A nanobody against a Paenibacillus thioesterase family protein

The target is a thioesterase family protein from Paenibacillus, possibly a single domain of it. The site comprises a strand near its N-terminus, the loop leading into that strand, and a neighboring helix.

Target sequence: MTLDNEAYSVIHKRIYFKNTDAGGVVYFGNVCEFIEAGCTEWLRMHALSLKEMLDQHHIFFVMKKVEIDFLHPVYYDESIEIRTSVKRIMHYWIDFHTEIRVNGDTRYVAGNRMVPVDLLTKKPAAIPEEVYAAVKGVCRV

Starting nanobody, 115 residues: QLQLVESGGGLVQAGGSMRLSCAASRNFGILYIGWHRQAPGKQRELVAKISYVAELYADSVKGRFTISRDNTKNTVYLQMNSLKVEDTAVYYCAARLEGEGYDYWGQGTQVTVSS

Here is the predicted structure of the unmutated complex.
Amino acid sequence: MTLDNEAYSVIHKRIYFKNTDAGGVVYFGNVCEFIEAGCTEWLRMHALSLKEMLDQHHIFFVMKKVEIDFLHPVYYDESIEIRTSVKRIMHYWIDFHTEIRVNGDTRYVAGNRMVPVDLLTKKPAAIPEEVYAAVKGVCRV
Amino acid sequence: QLQLVESGGGLVQAGGSMRLSCAASRNFGILYIGWHRQAPGKQRELVAKISYVAELYADSVKGRFTISRDNTKNTVYLQMNSLKVEDTAVYYCAARLEGEGYDYWGQGTQVTVSS
């Protein structure tokens, strides 16, 4: 599988006290926030924003599954890069890959699955075709 | 209602660097702005995009290209380092306005990387 057609987003963020425990290490719950932000911005810039999907298709996404490998701690006052790419897209879910890096060194690696839910029925729905096509155009796998 | 003008292209030796500029006719209401490229005989492909909160890159330019924005000049830059012959293409600036379903495109600027 070549990487030439894949795309990834980058968010730059400084770690503040509110993100850390008493020892100055990022509290694990904040990593889910970083993951969600990365997925949101990737979709905004390459397909549709989550707000557009809600407004135009009456679809909202829920996080079905998150796996995080905490390889090294992230500390207070470090600047992180939240790097997000699509790992796989199917008609009923999308899998993302996220790396949290400091100065180019990977500290966390994550994978997550997001699933669309119909706003009215509250049941699983298909990813809107225009979103599927847009993501598929840059994700060969 | 948006005009994009690219500049900065030309001829460069492999391993060299080049910076492209894209001047936009306004700076508000732009959802994202960035660059695509098209090599002879190939389909147009994403290079990089930037918004207020994030940058997005094609993996083929990972670590070599950096997109940046100067809001005071309504200009977006693509810094291209460690250029390869494979980067030879016409580079197009493209942007999408908030609430619109289509992109605006510039006329393109040629980048040629010689060995």
């Amino acid at each position: 599988m070549t990487l030439d057609n894949e795309a990834y987003s980058v968010i730059h963020k400084r770690i503040y006290f509110k993100n850390t425990d008493a020892g100055g290490v990022v509290y694990f719950g904040n990593v889910c926030e970083f993951i969600e932000a990365g997925c949101t911005e990737w979709l905004r810039m390459h397909a549709l924003s989550l707000k557009e999907m809600l407004d135009q298709h009456h679809i909202f996404f829920v996080m079905k599954k998150v796996e995080i490998d905490f390889l090294h701690p992230v500390y207070y006052d470090e600047s992180i890069e939240i790097r997000t790419s699509v790992k796989r897209i199917m008609h009923y879910w999308i899998d993302f890959h996220t790396e949290i890096r400091v100065n180019g060194d990977t500290r966390y690696v994550a994978g997550n699955r997001m699933v669309p839910v119909d706003l009215l029925t509250k049941k699983p729905a298909a990813i809107p075709e225009e979103v599927y096509a847009a993501v598929k155009g840059v994700c060969r796998v | 209602q948006l005009q994009l003008v690219e500049s900065g292209g030309g001829l460069v030796q492999a391993g060299g660097s080049m910076r492209l500029s894209c001047a936009a006719s306004r700076n508000f209401g732009i959802l994202y702005i960035g660059w695509h490229r098209q090599a002879p005989g190939k389909q147009r492909e994403l290079v990089a995009k930037i918004s207020y909160v994030a940058e997005l890159y094609a993996d083929s330019v990972k670590g070599r290209f950096t997109i940046s924005r100067d809001n005071t000049k309504n200009t977006v830059y693509l810094q291209m380092n460690s250029l390869k012959v494979e980067d030879t293409a016409v580079y197009y600036c493209a942007a999408r306005l908030e609430g619109e379903g289509y992109d605006y495109w510039g006329q393109g600027t040629q980048v040629t990387v010689s060995s």

All structures and effects on binding described here are computed predictions, not measurements. Numbering runs sequentially along each chain, without an antibody scheme.

At the start, the binder relies mostly on CDR2, the second of its three variable loops. Binder E55, Y57 and framework residue D59 form backbone hydrogen bonds with target V10, Y8 and E6, while binder Y32, K49, S51 and L56 gather around target M45 on the helix. Each trial mutates the baseline, meaning the best design so far.

Trial 1. The mutations are L31→N and I33→M in CDR1 and Y52→D in CDR2. L31 rests against target R44, while the other two make no lasting contact. The predicted result is that binding improves, and all three enter the baseline. N31 only grazes target R44 and E52, and neither M33 nor D52 engages the target, though binder K49 now lies against target M45. A polar residue may suit the charged surroundings of position 31, but no single mutation can take the credit.

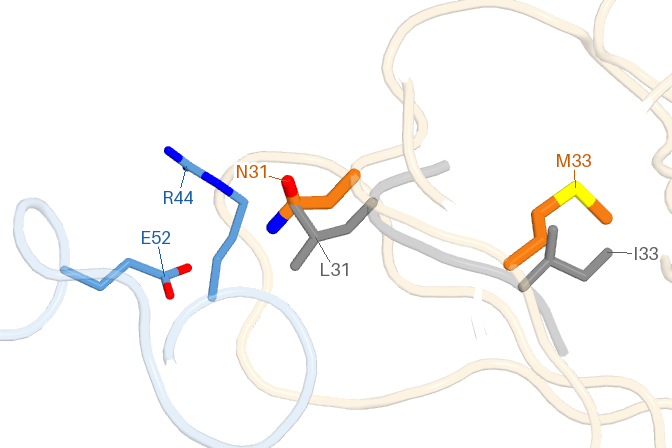
L31→N and I33→M with target R44 and E52, showing old side chains in gray, new ones in orange and target residues in blue. Only one of the repeated predictions is pictured each time, with dashes for its possible hydrogen bonds; the discussion ignores those that don't recur across predictions.

Trial 2. L56→F puts an aromatic ring in place of the CDR2 leucine lodged among target A7, S9, W42 and M45. Predicted binding is far worse than the baseline's, so leucine stays. The variant has no reliable placement on the target. Plausibly, the space between strand and helix cannot take a larger, rigid side chain.

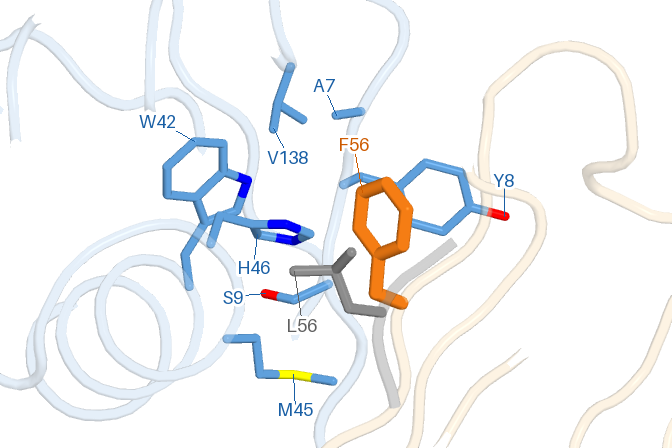
L56→F with target A7, Y8, S9, W42, M45 and H46.

Trial 3. A54→E in CDR2 accompanies R96→A and E100→D in CDR3. A54 sits against target E41, R96 brushes target A47, and E100 has no regular partner. Placed in the baseline, these mutations shift predicted binding sharply for the worse and are dropped. No dependable complex emerges. Repulsion between the new glutamate and target E41 is a reasonable suspect, though the CDR3 changes may contribute.

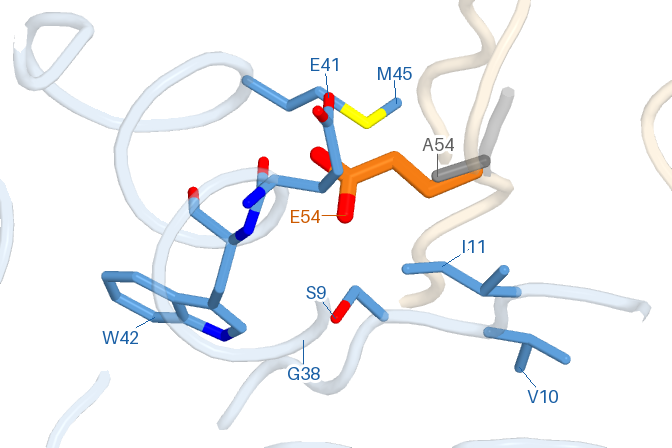
A54→E, overlaid on the baseline's pose, with target residues including I11, E41, W42 and M45.

Trial 4. Y57→F removes the hydroxyl from a CDR2 tyrosine that leans on target Y8 and pairs with its backbone. This variant shows a large loss of predicted affinity and is set aside. Its position on the target is uncertain. The earlier contacts do not explain the loss, since phenylalanine retains both the ring and the backbone groups.

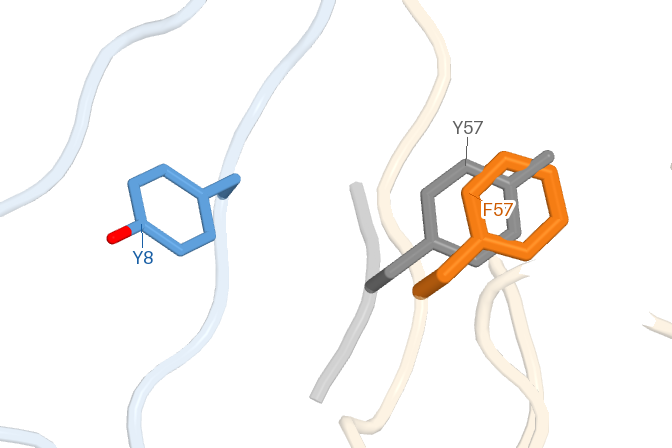
Y57→F with target Y8.

Trial 5. N31→K lengthens a CDR1 side chain that only skims target R44 and E52, and makes it positive. Following this mutation, modeled binding is enhanced, and K31 joins the baseline. The lysine lies along target R44 and forms a salt bridge with target E52. Its reach and charge probably supply a pairing that short, neutral asparagine cannot.

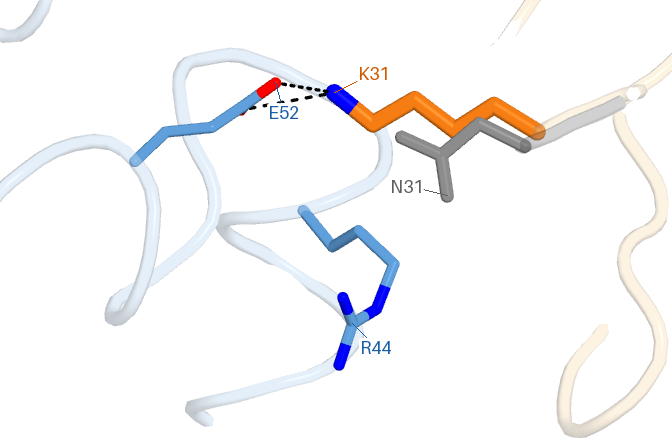
N31→K with target R44 and E52.

Trial 6. I50→F enlarges a CDR2 residue in marginal contact with target M45. If it is introduced, binding is expected to weaken greatly, so isoleucine remains. F50 is just as marginal a contact, while binder A54 now meets target M45. These contacts do not account for the loss, although the ring might disturb the nanobody's own packing.

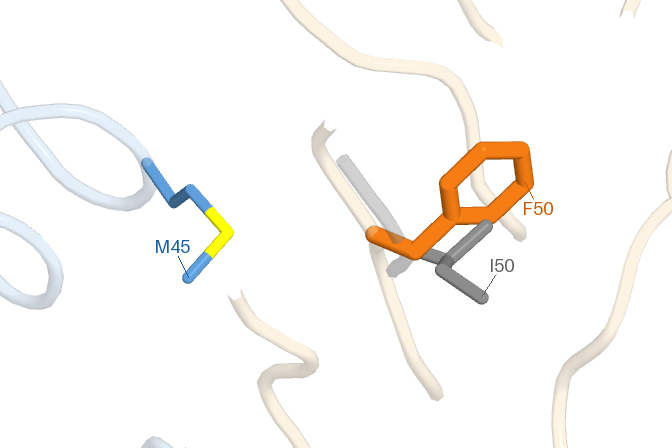
I50→F with target M45.

Trial 7. S51→G removes a small CDR2 side chain that presses on target M45. The prediction is that binding improves, and G51 is carried forward. Glycine hardly reaches that methionine, so the gain comes with less direct contact. It may relieve crowding or let the loop adopt a more suitable backbone shape.

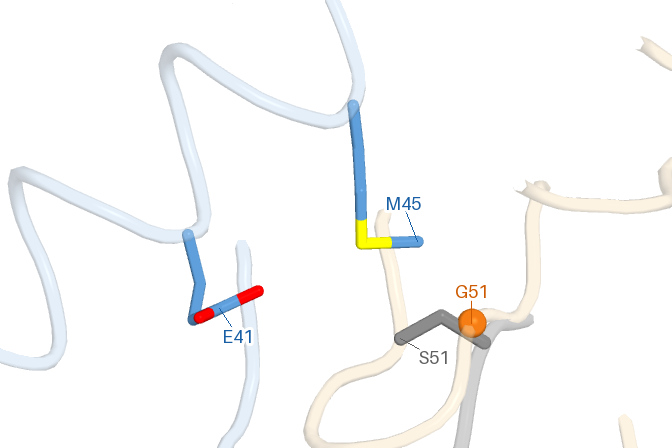
S51→G with target E41 and M45.

Trial 8. K49→M, V53→I and A54→W all alter CDR2. K49 lies against target M45 and hydrogen-bonds to its backbone, V53 touches target I11 and E41, and A54 also meets E41. Computed binding is far worse than the baseline's, and none is kept. The variant cannot be placed with confidence. Methionine cannot donate lysine's hydrogen bond, and tryptophan may crowd the helix, but the effects cannot be separated.

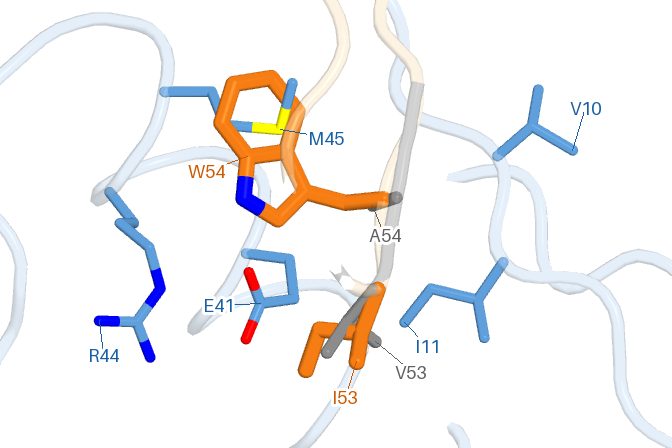
A54→W and V53→I, overlaid on the baseline's pose, with target V10, I11, E41, R44 and M45.

Trial 9. E55→Q neutralizes a CDR2 residue that pairs with the backbone of target V10 and hydrogen-bonds to target H12. The mutation leaves predicted binding about where it was, and the baseline keeps E55. Q55 preserves the backbone pairing but loses the histidine bond, which suggests that neither this bond nor the charge contributes much.

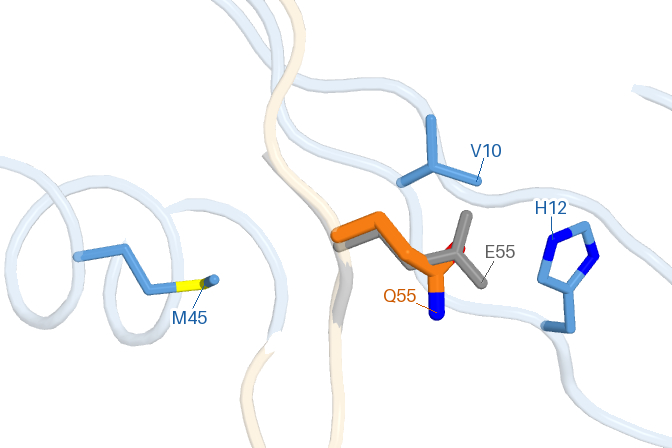
E55→Q with target V10, H12 and M45.

Trial 10. K31→E, K49→M and L56→E change, respectively, the partner of target E52, the hydrogen-bond donor to target M45, and the leucine between strand and helix. This variant shows a large loss of predicted affinity and is discarded. No trustworthy pose is available to inspect. Like charges at target E52, a missing hydrogen bond and a carboxylate in a largely nonpolar hollow could each be responsible.

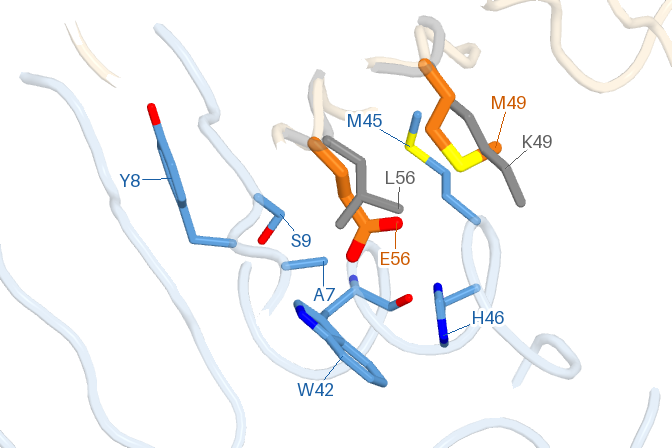
L56→E and K49→M, overlaid on the baseline's pose, with target A7, Y8, S9, W42, M45 and H46.

Trial 11. Y32→W in CDR1 comes with G51→L and Y57→I in CDR2. Y32 rests on target M45, G51 grazes it, and Y57 lies against target Y8 and V10. Following these mutations, modeled binding is greatly reduced, and the baseline stands. The binding arrangement is unresolved. Added bulk around the methionine and removal of the tyrosine ring beside the strand are both plausible causes.

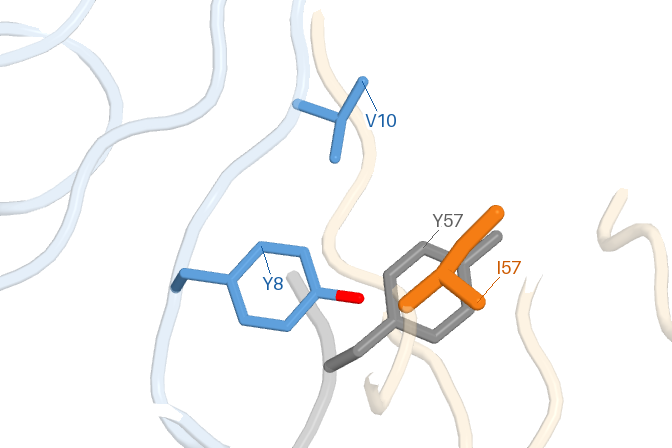
Y57→I with target Y8 and V10.

Trial 12. G101→S adds a small polar side chain at a CDR3 position with no persistent target contact. With it in place, binding is expected to stay about the same, and glycine is retained. Serine finds no partner either, which probably explains the tolerance.

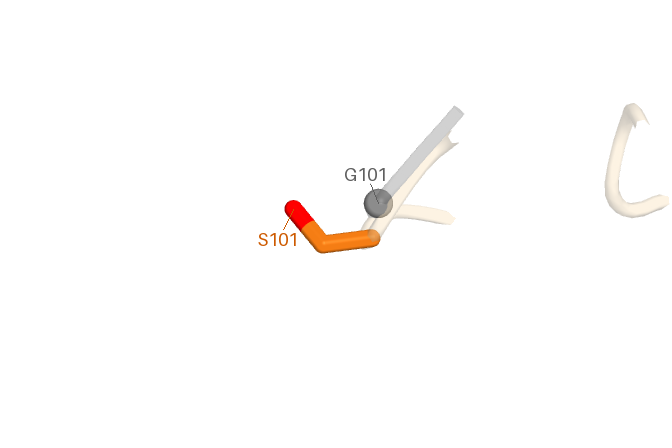
G101→S, with no target residue near enough to draw.

Trial 13. K31→L restores the starting residue in place of the lysine paired with target E52. The predicted result is that binding deteriorates, so lysine stays. Leucine merely brushes target R44, and binder L56 loses contact with target W42. Together with trial 5, this points to the salt bridge as lysine's likely advantage.

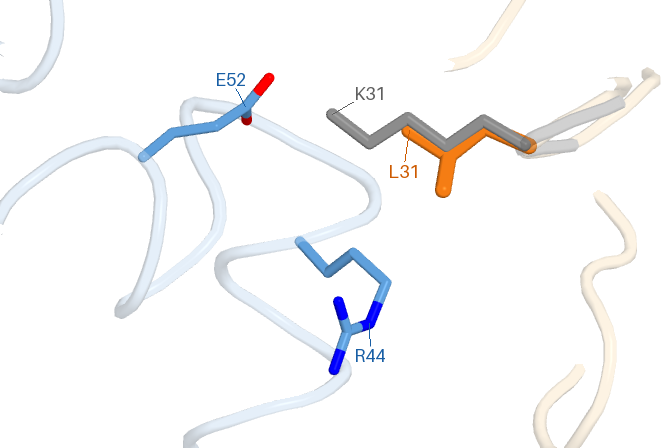
K31→L with target R44 and E52.

Trial 14. L56→I moves the branch point of the side chain touching target A7, Y8, S9, W42, M45 and H46. Predicted binding is far worse than the baseline's, and the mutation is dropped. I56 holds on to only target M45 and H46. Binder V53 leaves target I11, binder Y57 leaves target V10, and binder D59 loses its backbone bond to target E6. Like charges also approach: binder K62 nears target R83, and binder E98 nears target E52. Branching next to the backbone seems to spoil the fit and shift the whole interface.

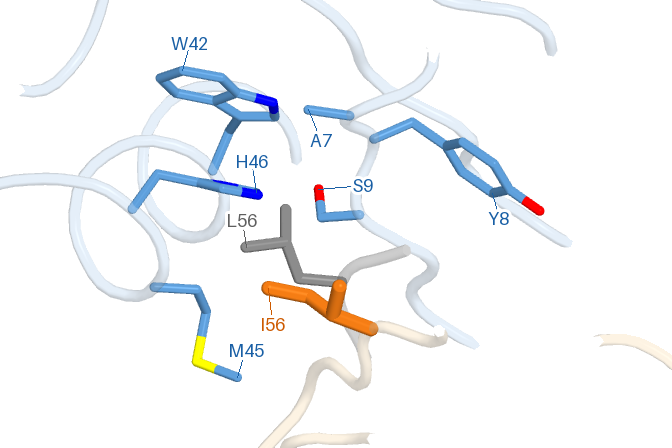
L56→I with target A7, Y8, S9, W42, M45 and H46.

Trial 15. K49→R, G51→A and Y57→V change two CDR2 residues beside target M45 and the tyrosine against target Y8 and V10. Together they shift computed binding unfavorably and are not adopted. R49 preserves lysine's contacts, and A51 rests on target M45. V57 keeps a backbone hydrogen bond to target Y8 but loses the tyrosine's packing, and binder L56 parts from target A7, S9 and W42. Binder K31 gains contacts with target A47 and E52, while binder E98 approaches the like charge of E52. A looser hold on the strand may explain the result, though no mutation is isolated.

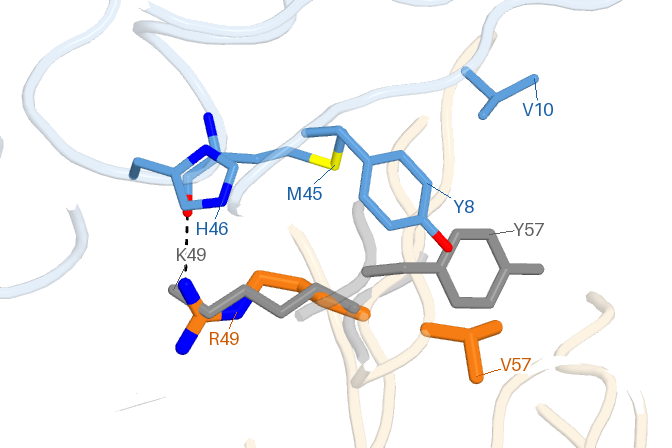
Y57→V and K49→R with target Y8, V10, M45 and H46.

The best-ranked design is the variant from trial 7, which differs from the start by L31→K, I33→M, S51→G and Y52→D. Its predicted binding is far better than the starting design's, and its interface is modeled with moderate confidence.

Final sequence: QLQLVESGGGLVQAGGSMRLSCAASRNFGIKYMGWHRQAPGKQRELVAKIGDVAELYADSVKGRFTISRDNTKNTVYLQMNSLKVEDTAVYYCAARLEGEGYDYWGQGTQVTVSS

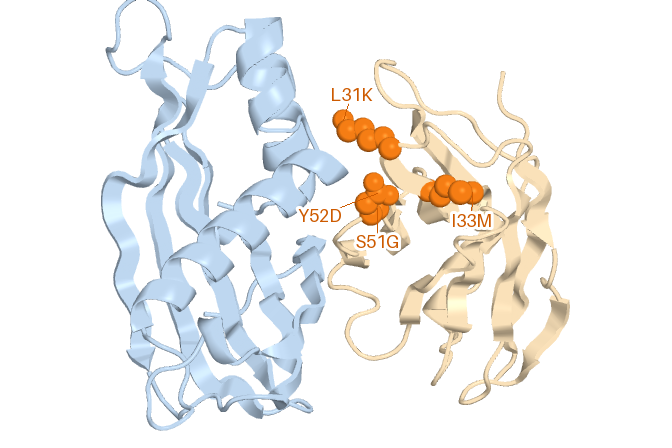
The final complex, with the target in pale blue, the binder in pale orange and side chains that differ from the start as orange spheres.

The predictions favor a binder that holds the target's strand and helix together. Binder position 56 spans the two and prefers leucine, with both phenylalanine and isoleucine faring far worse. Position 57 prefers tyrosine, hydroxyl included, against target Y8 and V10. Backbone bonds from binder positions 55, 57 and 59 line the strand and its preceding loop, and position 55 accepts either glutamate or glutamine.

On the helix side, the predictions favor lysine at binder position 31 to pair with target E52, and glycine over serine at 51. Binder Y32 and K49 against target M45, and V53 and A54 against target E41, are sensible to keep, although they are changed only in combinations. The predictions argue against phenylalanine at binder position 50 and, more tentatively, against added bulk at 32, 51 or 54 and acidic side chains at 31, 54 or 56.